# A nanobody against a Fels-1 prophage protein-like protein

The site on the Fels-1 Prophage Protein-like protein posed a problem of mixed chemistry. Its loops and strands set aromatic and aliphatic side chains beside charged groups and exposed backbone, so a binder had to cover nonpolar surface without leaving buried polar groups unpaired.

The target sequence was: MKKLSLILASGLVLMSATSFAKTTNALKSPATGVVCDKYICADQKGVSKTLTTQYLGKKQANKAFSQGEFDTTQFTFANGVFCDTKTQLCHVDRYFEGENQRSAVEPKTTKLLFPKK

The starting nanobody was: QLQLVETGGGLVKPGGSLRLSCVVSGFLFDDDYMAWVRQAPGKELEWVSSIVVDGSKTYYEDSVKGRFTISTDNAKNTLYLQMSSLKPEDTAVYYCARENVRFSGRDHYFDHWGQGTQVTVSS

Predicted structure:
Amino acid sequence: MKKLSLILASGLVLMSATSFAKTTNALKSPATGVVCDKYICADQKGVSKTLTTQYLGKKQANKAFSQGEFDTTQFTFANGVFCDTKTQLCHVDRYFEGENQRSAVEPKTTKLLFPKK
Amino acid sequence: QLQLVETGGGLVKPGGSLRLSCVVSGFLFDDDYMAWVRQAPGKELEWVSSIVVDGSKTYYEDSVKGRFTISTDNAKNTLYLQMSSLKPEDTAVYYCARENVRFSGRDHYFDHWGQGTQVTVSS
Repeated sequence: MKKLSLILASGLVLMSATSFAKTTNALKSPATGVVCDKYICADQKGVSKTLTTQYLGKKQANKAFSQGEFDTTQFTFANGVFCDTKTQLCHVDRYFEGENQRSAVEPKTTKLLFPKK
Repeated sequence: QLQLVETGGGLVKPGGSLRLSCVVSGFLFDDDYMAWVRQAPGKELEWVSSIVVDGSKTYYEDSVKGRFTISTDNAKNTLYLQMSSLKPEDTAVYYCARENVRFSGRDHYFDHWGQGTQVTVSS
């Protein structure tokens, strides 16, 4: 049985369906230069198993870091924000806008993750 | 048990239109990414378009921008790709897939796939 909740206002789609679950993906900064979503934590050097363990717990850290090799220096938080430790910038998403052009800088996350930039 | 079933492929003339559907069975979160990926004969897989399940953001590969539109109908648990101004180079098997955006950098990573539906653009 489908259950449909229509958007309450212009801001956020809050539709519920039996096959889609709602979640929140707000980023948190539990310490200077550290940014976490609900899956991973990172600092200016990238996604960190140590920080993920510290702030999200050992079970979550083991889950996140047991899925094979991946690039911890370029990554996307659950809210879609993409960060690159080489440029020390975060962008609104991971997708290119044309040939090799990154999306706009996302300044809030950039300041949180790269506080001296 | 996420399952993805594509339909809507077929033969169409250049300049024509098709709408592909992907019926989703199982569990998705509203912040998951779904995608269309295609493979032309003898070619590697090519990412076409992605959408956040809540419909809030859409993304397109350059060669399809302005011609293709990705969308969802959450009441029907269905992902769509509306294709217009089709060209022979759009000929491919089109797959619906769930995209994992977390650790892929520039690359795309897809952890669930449908069976594909054939689109042939030919005069």

Structures and outcomes alike were computed rather than measured, with each change in binding reflecting how a variant's predicted interface was rated. Numbering runs sequentially along each chain and follows no antibody scheme.

## The aromatic contacts

Predicted engagement of the target by the Y33K, H108S variant waned sharply. In the starting nanobody, which served as the working design, Tyr33 and His108 joined Trp47, Ser50 and Tyr59 around the target's Tyr95. The variant could not be placed reliably. Removing two rings from this enclosure probably mattered, although their effects could not be separated.

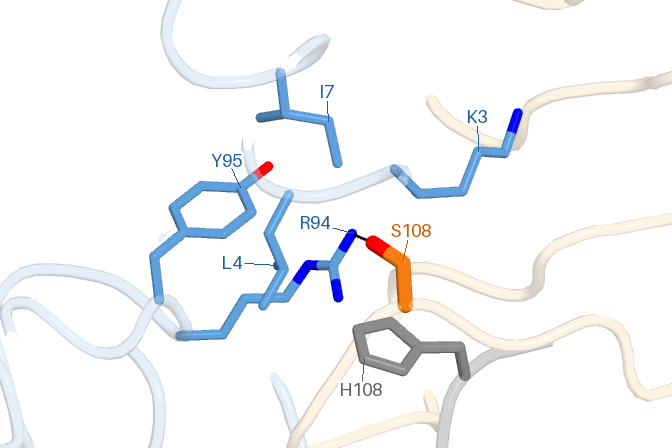
H108S is shown near target Arg94 and Tyr95, with the old side chain gray, the new one orange and target residues blue. Only one of the repeated predictions is pictured each time, with dashes for its possible hydrogen bonds; the discussion ignores those that don't recur across predictions.

For the D30G, F103H variant, binding was expected to be far weaker than the working design's. The binder's Asp30 had only grazed target Ala21, whereas its Phe103, in CDR3, had rested on target Ile40, Val47 and Phe70. No dependable pose emerged, but a smaller, polar imidazole was a plausible mismatch for that nonpolar patch.

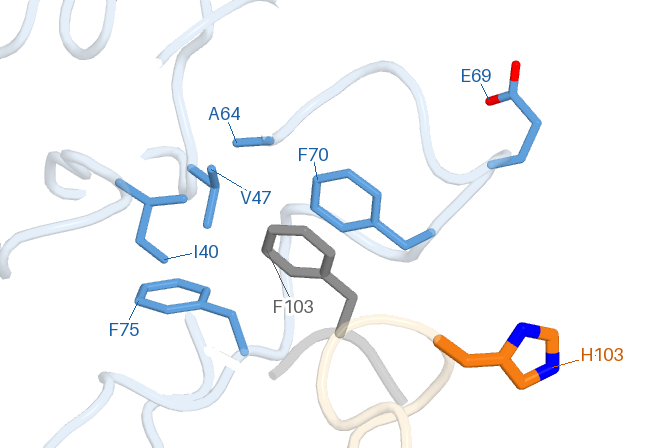
F103H is shown beside target Ile40, Val47 and Phe70.

The F29I, Y59V, G105E variant was judged far worse in predicted binding. The binder's Phe29 had lacked a steady contact, but its Tyr59 in CDR2 had lain against target Asp93 and Tyr95, and its Gly105 had made a backbone hydrogen bond to target Arg94. Either losing the ring or crowding the glycine position could have explained the result, and the pose was too uncertain to decide.

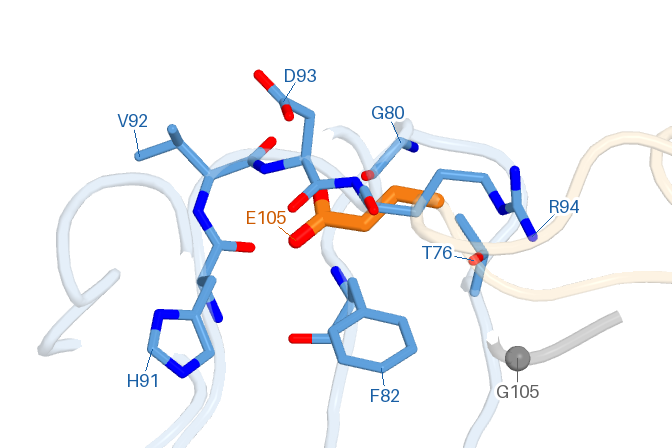
G105E is overlaid on the earlier pose near target Phe82, Asp93 and Arg94.

## CDR3 and the target strand

Given D107E, the nanobody was predicted to bind about as well as before. Its Asp107 had made a backbone hydrogen bond to target Arg94. In a shifted pose, the longer glutamate lay against target Phe82, formed a salt bridge with the target's Arg102 and made a backbone hydrogen bond to target Thr76. Other contacts also appeared, but binder Val101 lost its hold on target Thr76 and Arg94. Gains and losses apparently cancelled, and the starting sequence remained the working design.

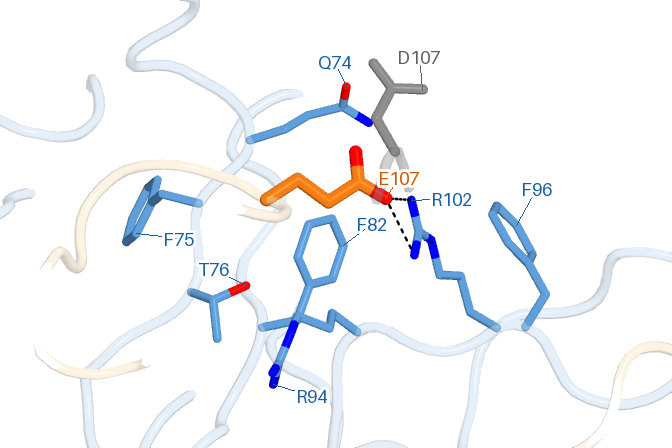
D107E is shown near target Thr76, Phe82, Arg94 and Arg102, with the old binder overlaid on the new pose.

Once L28I and R102V were in the sequence, predicted affinity was lower. The binder's Leu28 had no consistent partner, while its Arg102 had lain along target Tyr39 and Ile40 and paired backbone to backbone with target Thr76. The variant gave no trustworthy pose, but short, branched valine probably could not cover the same surface.

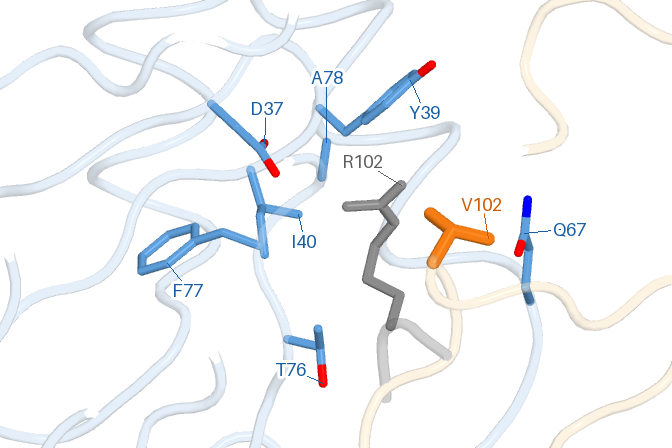
R102V is overlaid on the earlier pose beside target Tyr39, Ile40 and Thr76.

Modelled engagement by the S50V, R102S variant fell steeply, and its placement was uncertain. Serine lacked the long chain that binder Arg102 had laid on target Tyr39 and Ile40. Meanwhile, valine at binder position 50 exchanged a hydroxyl for added bulk beside target Tyr95. Either change could have contributed.

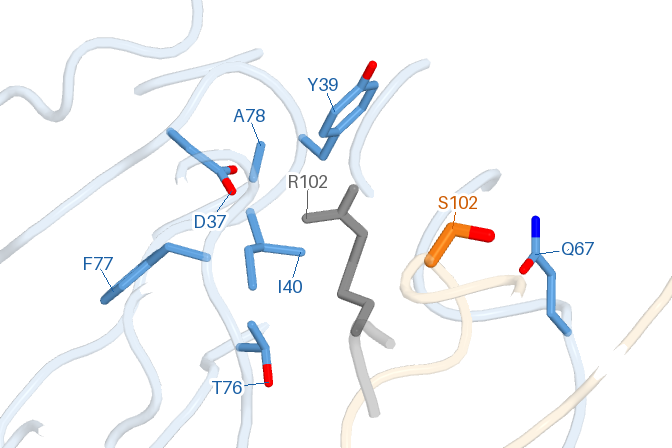
R102S is overlaid on the earlier pose near target Asp37, Tyr39 and Ile40.

For the G26Q, R102Y variant, expected binding was much weaker than the working design's. Binder Gly26 had made no steady contact, which pointed tentatively to the loss of the arginine. With no reliable pose to inspect, the inference was only that bulk alone did not replace a flexible, positively charged side chain beside target Tyr39 and Ile40.

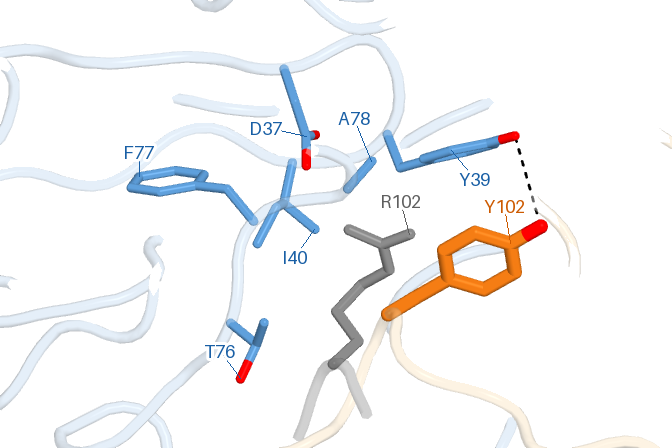
R102Y is shown with target Asp37, Tyr39 and Ile40.

## The CDR1 edge

Set against the working design, the F29S variant was judged better in predicted binding. Binder Phe29 had found no lasting partner, whereas serine brushed target Tyr39, and binder Asp31 now packed against that ring. Removing a bulky side chain may have let CDR1 settle against the target, making the benefit largely indirect. F29S entered the working design.

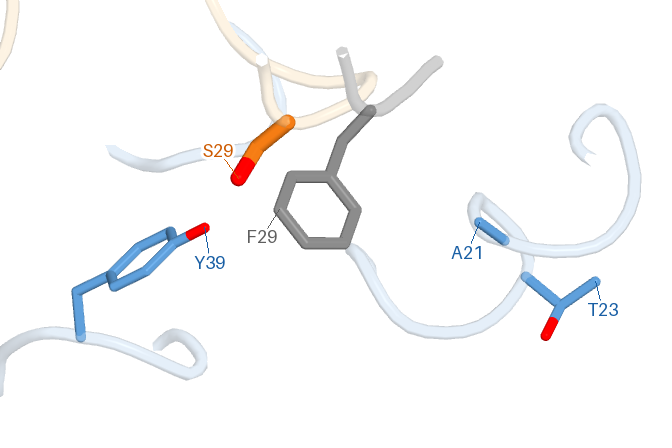
F29S is shown near target Ala21, Thr23 and Tyr39.

## Charged groups beside the target's tyrosines

Given Y33H and E99W, the nanobody was predicted to bind far worse. Its Glu99, in CDR3, had formed a salt bridge with target Arg94 and a hydrogen bond with target Tyr95, the ring on which binder Tyr33 rested. The new pose was unresolved, but tryptophan could not supply the negative charge, and histidine offered less packing surface than tyrosine.

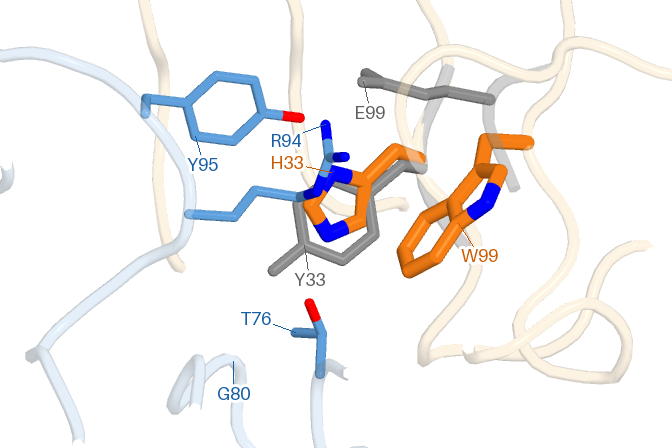
E99W and Y33H are overlaid on the earlier pose beside target Arg94 and Tyr95.

With S50W, G105Q and R106Q in the sequence, computed affinity was far lower. In the working design, Gly105 and Arg106 now only skimmed target Gln74 and Arg94, respectively, while binder Ser50 sat against target Tyr95. Tryptophan may have overfilled that space, or glutamine may have disturbed a turn that needed glycine. No credible pose distinguished these possibilities.

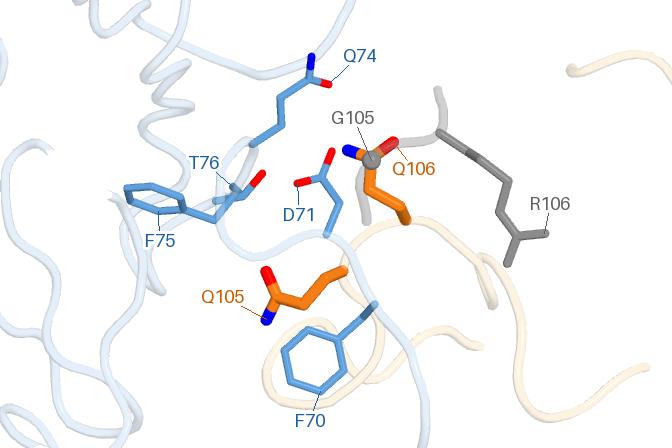
G105Q and R106Q are overlaid on the earlier pose near target Asp71, Gln74 and Thr76.

Predicted engagement by the D54E, Y59P, R102K variant dropped greatly, leaving no settled pose. Binder Asp54 had scarcely reached target Lys22. Proline removed the binder's Tyr59 ring from target Asp93 and Tyr95 and may have distorted the backbone. Lysine kept the charge of binder Arg102, which by now formed a salt bridge with target Asp37, but lacked its flat guanidinium group. The loss could not be assigned to one substitution.

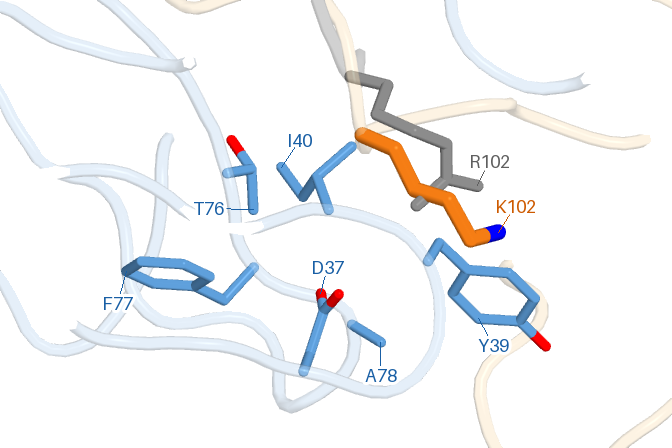
R102K is shown beside target Asp37, Tyr39 and Ile40.

For the D31E variant, binding was expected to be weaker than the working design's. Glutamate preserved binder Asp31's salt bridge to target Lys38 and hydrogen bond to target Tyr39, but no longer packed against the ring. The pose shifted, separating binder Arg102 from target Ile40 and Thr76, and binder Phe103 from target Val47. One extra methylene thus appeared to keep the polar pairing at the expense of CDR3's fit.

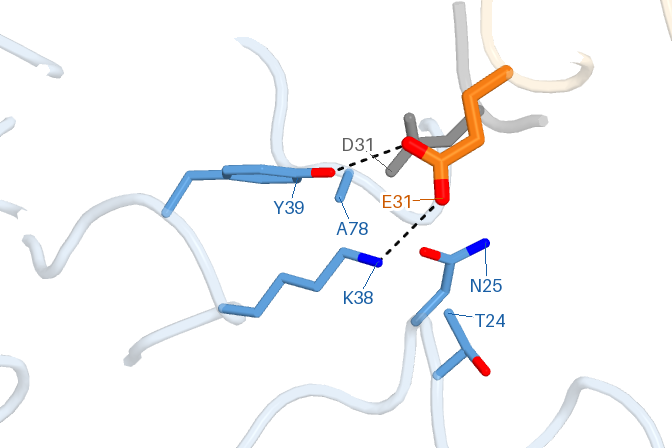
D31E is shown with target Lys38 and Tyr39.

The D31R, E99L variant was rated far worse in predicted binding and could not be positioned with confidence. It removed the binder carboxylates paired with target Lys38 and Arg94. A positive charge near the lysine and a nonpolar group near the arginine were both plausible liabilities.

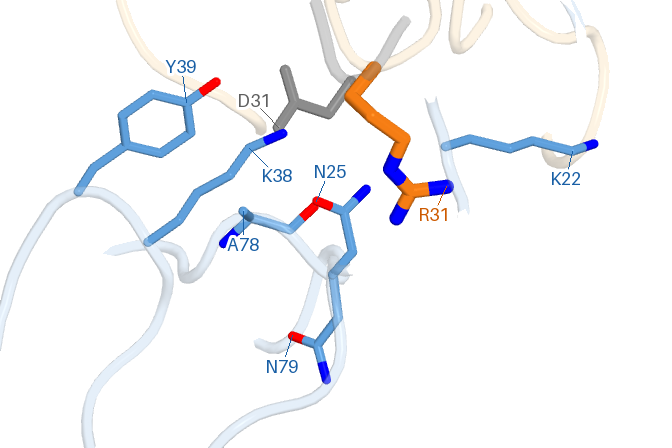
D31R is overlaid on the earlier pose near target Lys38 and Tyr39.

Given E99Y alone, the nanobody was expected to bind far worse. Although its pose was indeterminate, this variant isolated binder position 99. Tyrosine could in principle hydrogen-bond to target Tyr95 but could not form the salt bridge with target Arg94. As with tryptophan and leucine, the result suggested a need for the carboxylate.

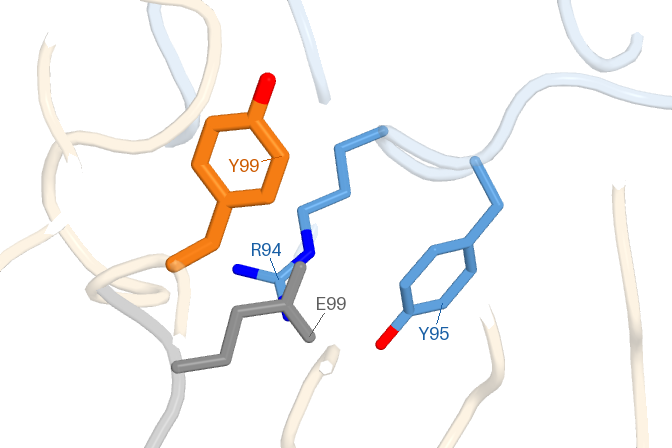
E99Y is shown beside target Arg94 and Tyr95.

## The nonpolar patch and neighbouring backbone

Once L28I, F103M and Y109I were in the sequence, predicted affinity was higher. In a shifted pose, binder Met103 kept phenylalanine's contacts with target Val47 and Phe70, exchanged target Ile40 for Phe65, and paired its backbone with that of target Asp71. Binder Gly105 gained a backbone pairing with target Gln74, while binder Arg102 lost its salt bridge to target Asp37. The binder's Ile28 merely brushed target Ser19, and position 109 had no steady contact before or after. Flexible, nonpolar methionine was therefore the likeliest contributor, though it was never tested alone. All three substitutions were carried forward.

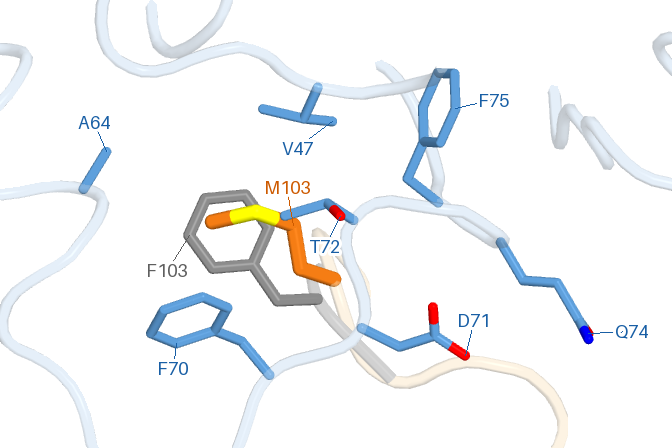
F103M is shown near target Val47, Phe70 and Asp71.

Predicted engagement by the S29N, D107E variant intensified, and both substitutions were kept. Binder Asn29 touched target Tyr39 as lightly as serine had, and binder Glu107 retained aspartate's backbone hydrogen bond to target Arg94, so the local contacts did not explain the gain. Elsewhere, binder Ser104 took over from Gly105 in pairing with the backbone of target Gln74, and binder Arg106 gained a hydrogen bond to the backbone of the target's Glu99. Because D107E alone had been neutral earlier, the benefit may have come from S29N, the combination or the altered background.

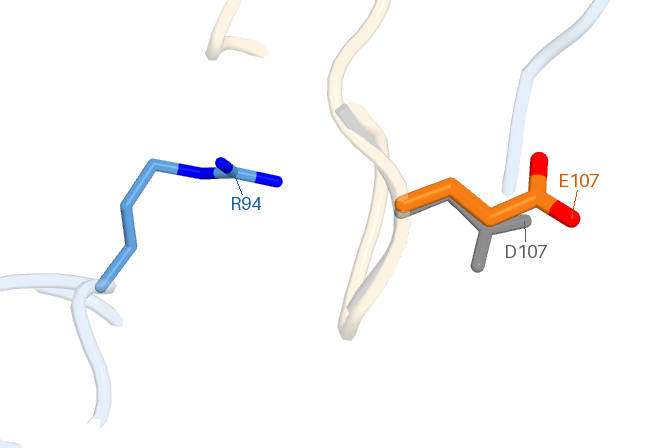
D107E is shown beside target Arg94.

## The interface as a whole

The best design carried L28I, F29N, F103M, D107E and Y109I. Its predicted binding was far better than that of the starting nanobody, and its interface was modelled with moderate confidence.

Its sequence was: QLQLVETGGGLVKPGGSLRLSCVVSGFINDDDYMAWVRQAPGKELEWVSSIVVDGSKTYYEDSVKGRFTISTDNAKNTLYLQMSSLKPEDTAVYYCARENVRMSGREHIFDHWGQGTQVTVSS

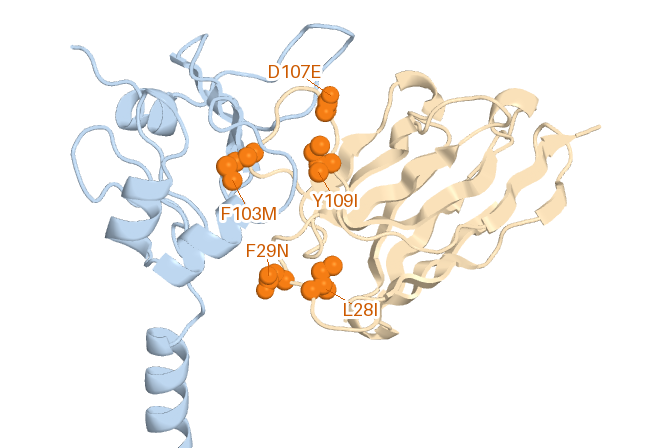
The final complex is shown with the target pale blue, the binder pale orange and the side chains that differ from the start as orange spheres.

The predictions favored a binder that enclosed target Tyr95 with Tyr33, Trp47, Tyr59, His108 and a small Ser50, and that met target Arg94 with a carboxylate at position 99. Beside target Lys38, Tyr39 and Ile40, they favored the binder's short, acidic Asp31 and long Arg102. Binder position 103 suited a nonpolar side chain, with methionine reaching target Val47, Phe65 and Phe70. Backbone hydrogen bonds from CDR3 to target Asp71, Gln74, Thr76 and Arg94 completed the fit, while peripheral binder position 29 suited a small polar residue.

On the evidence of single substitutions, the changes to avoid were lengthening the binder's Asp31 and exchanging its Glu99 for a bulky neutral residue. Combined substitutions argued less directly against replacing its Arg102 or Gly105, making its position 103 polar, and stripping or crowding the enclosure around target Tyr95.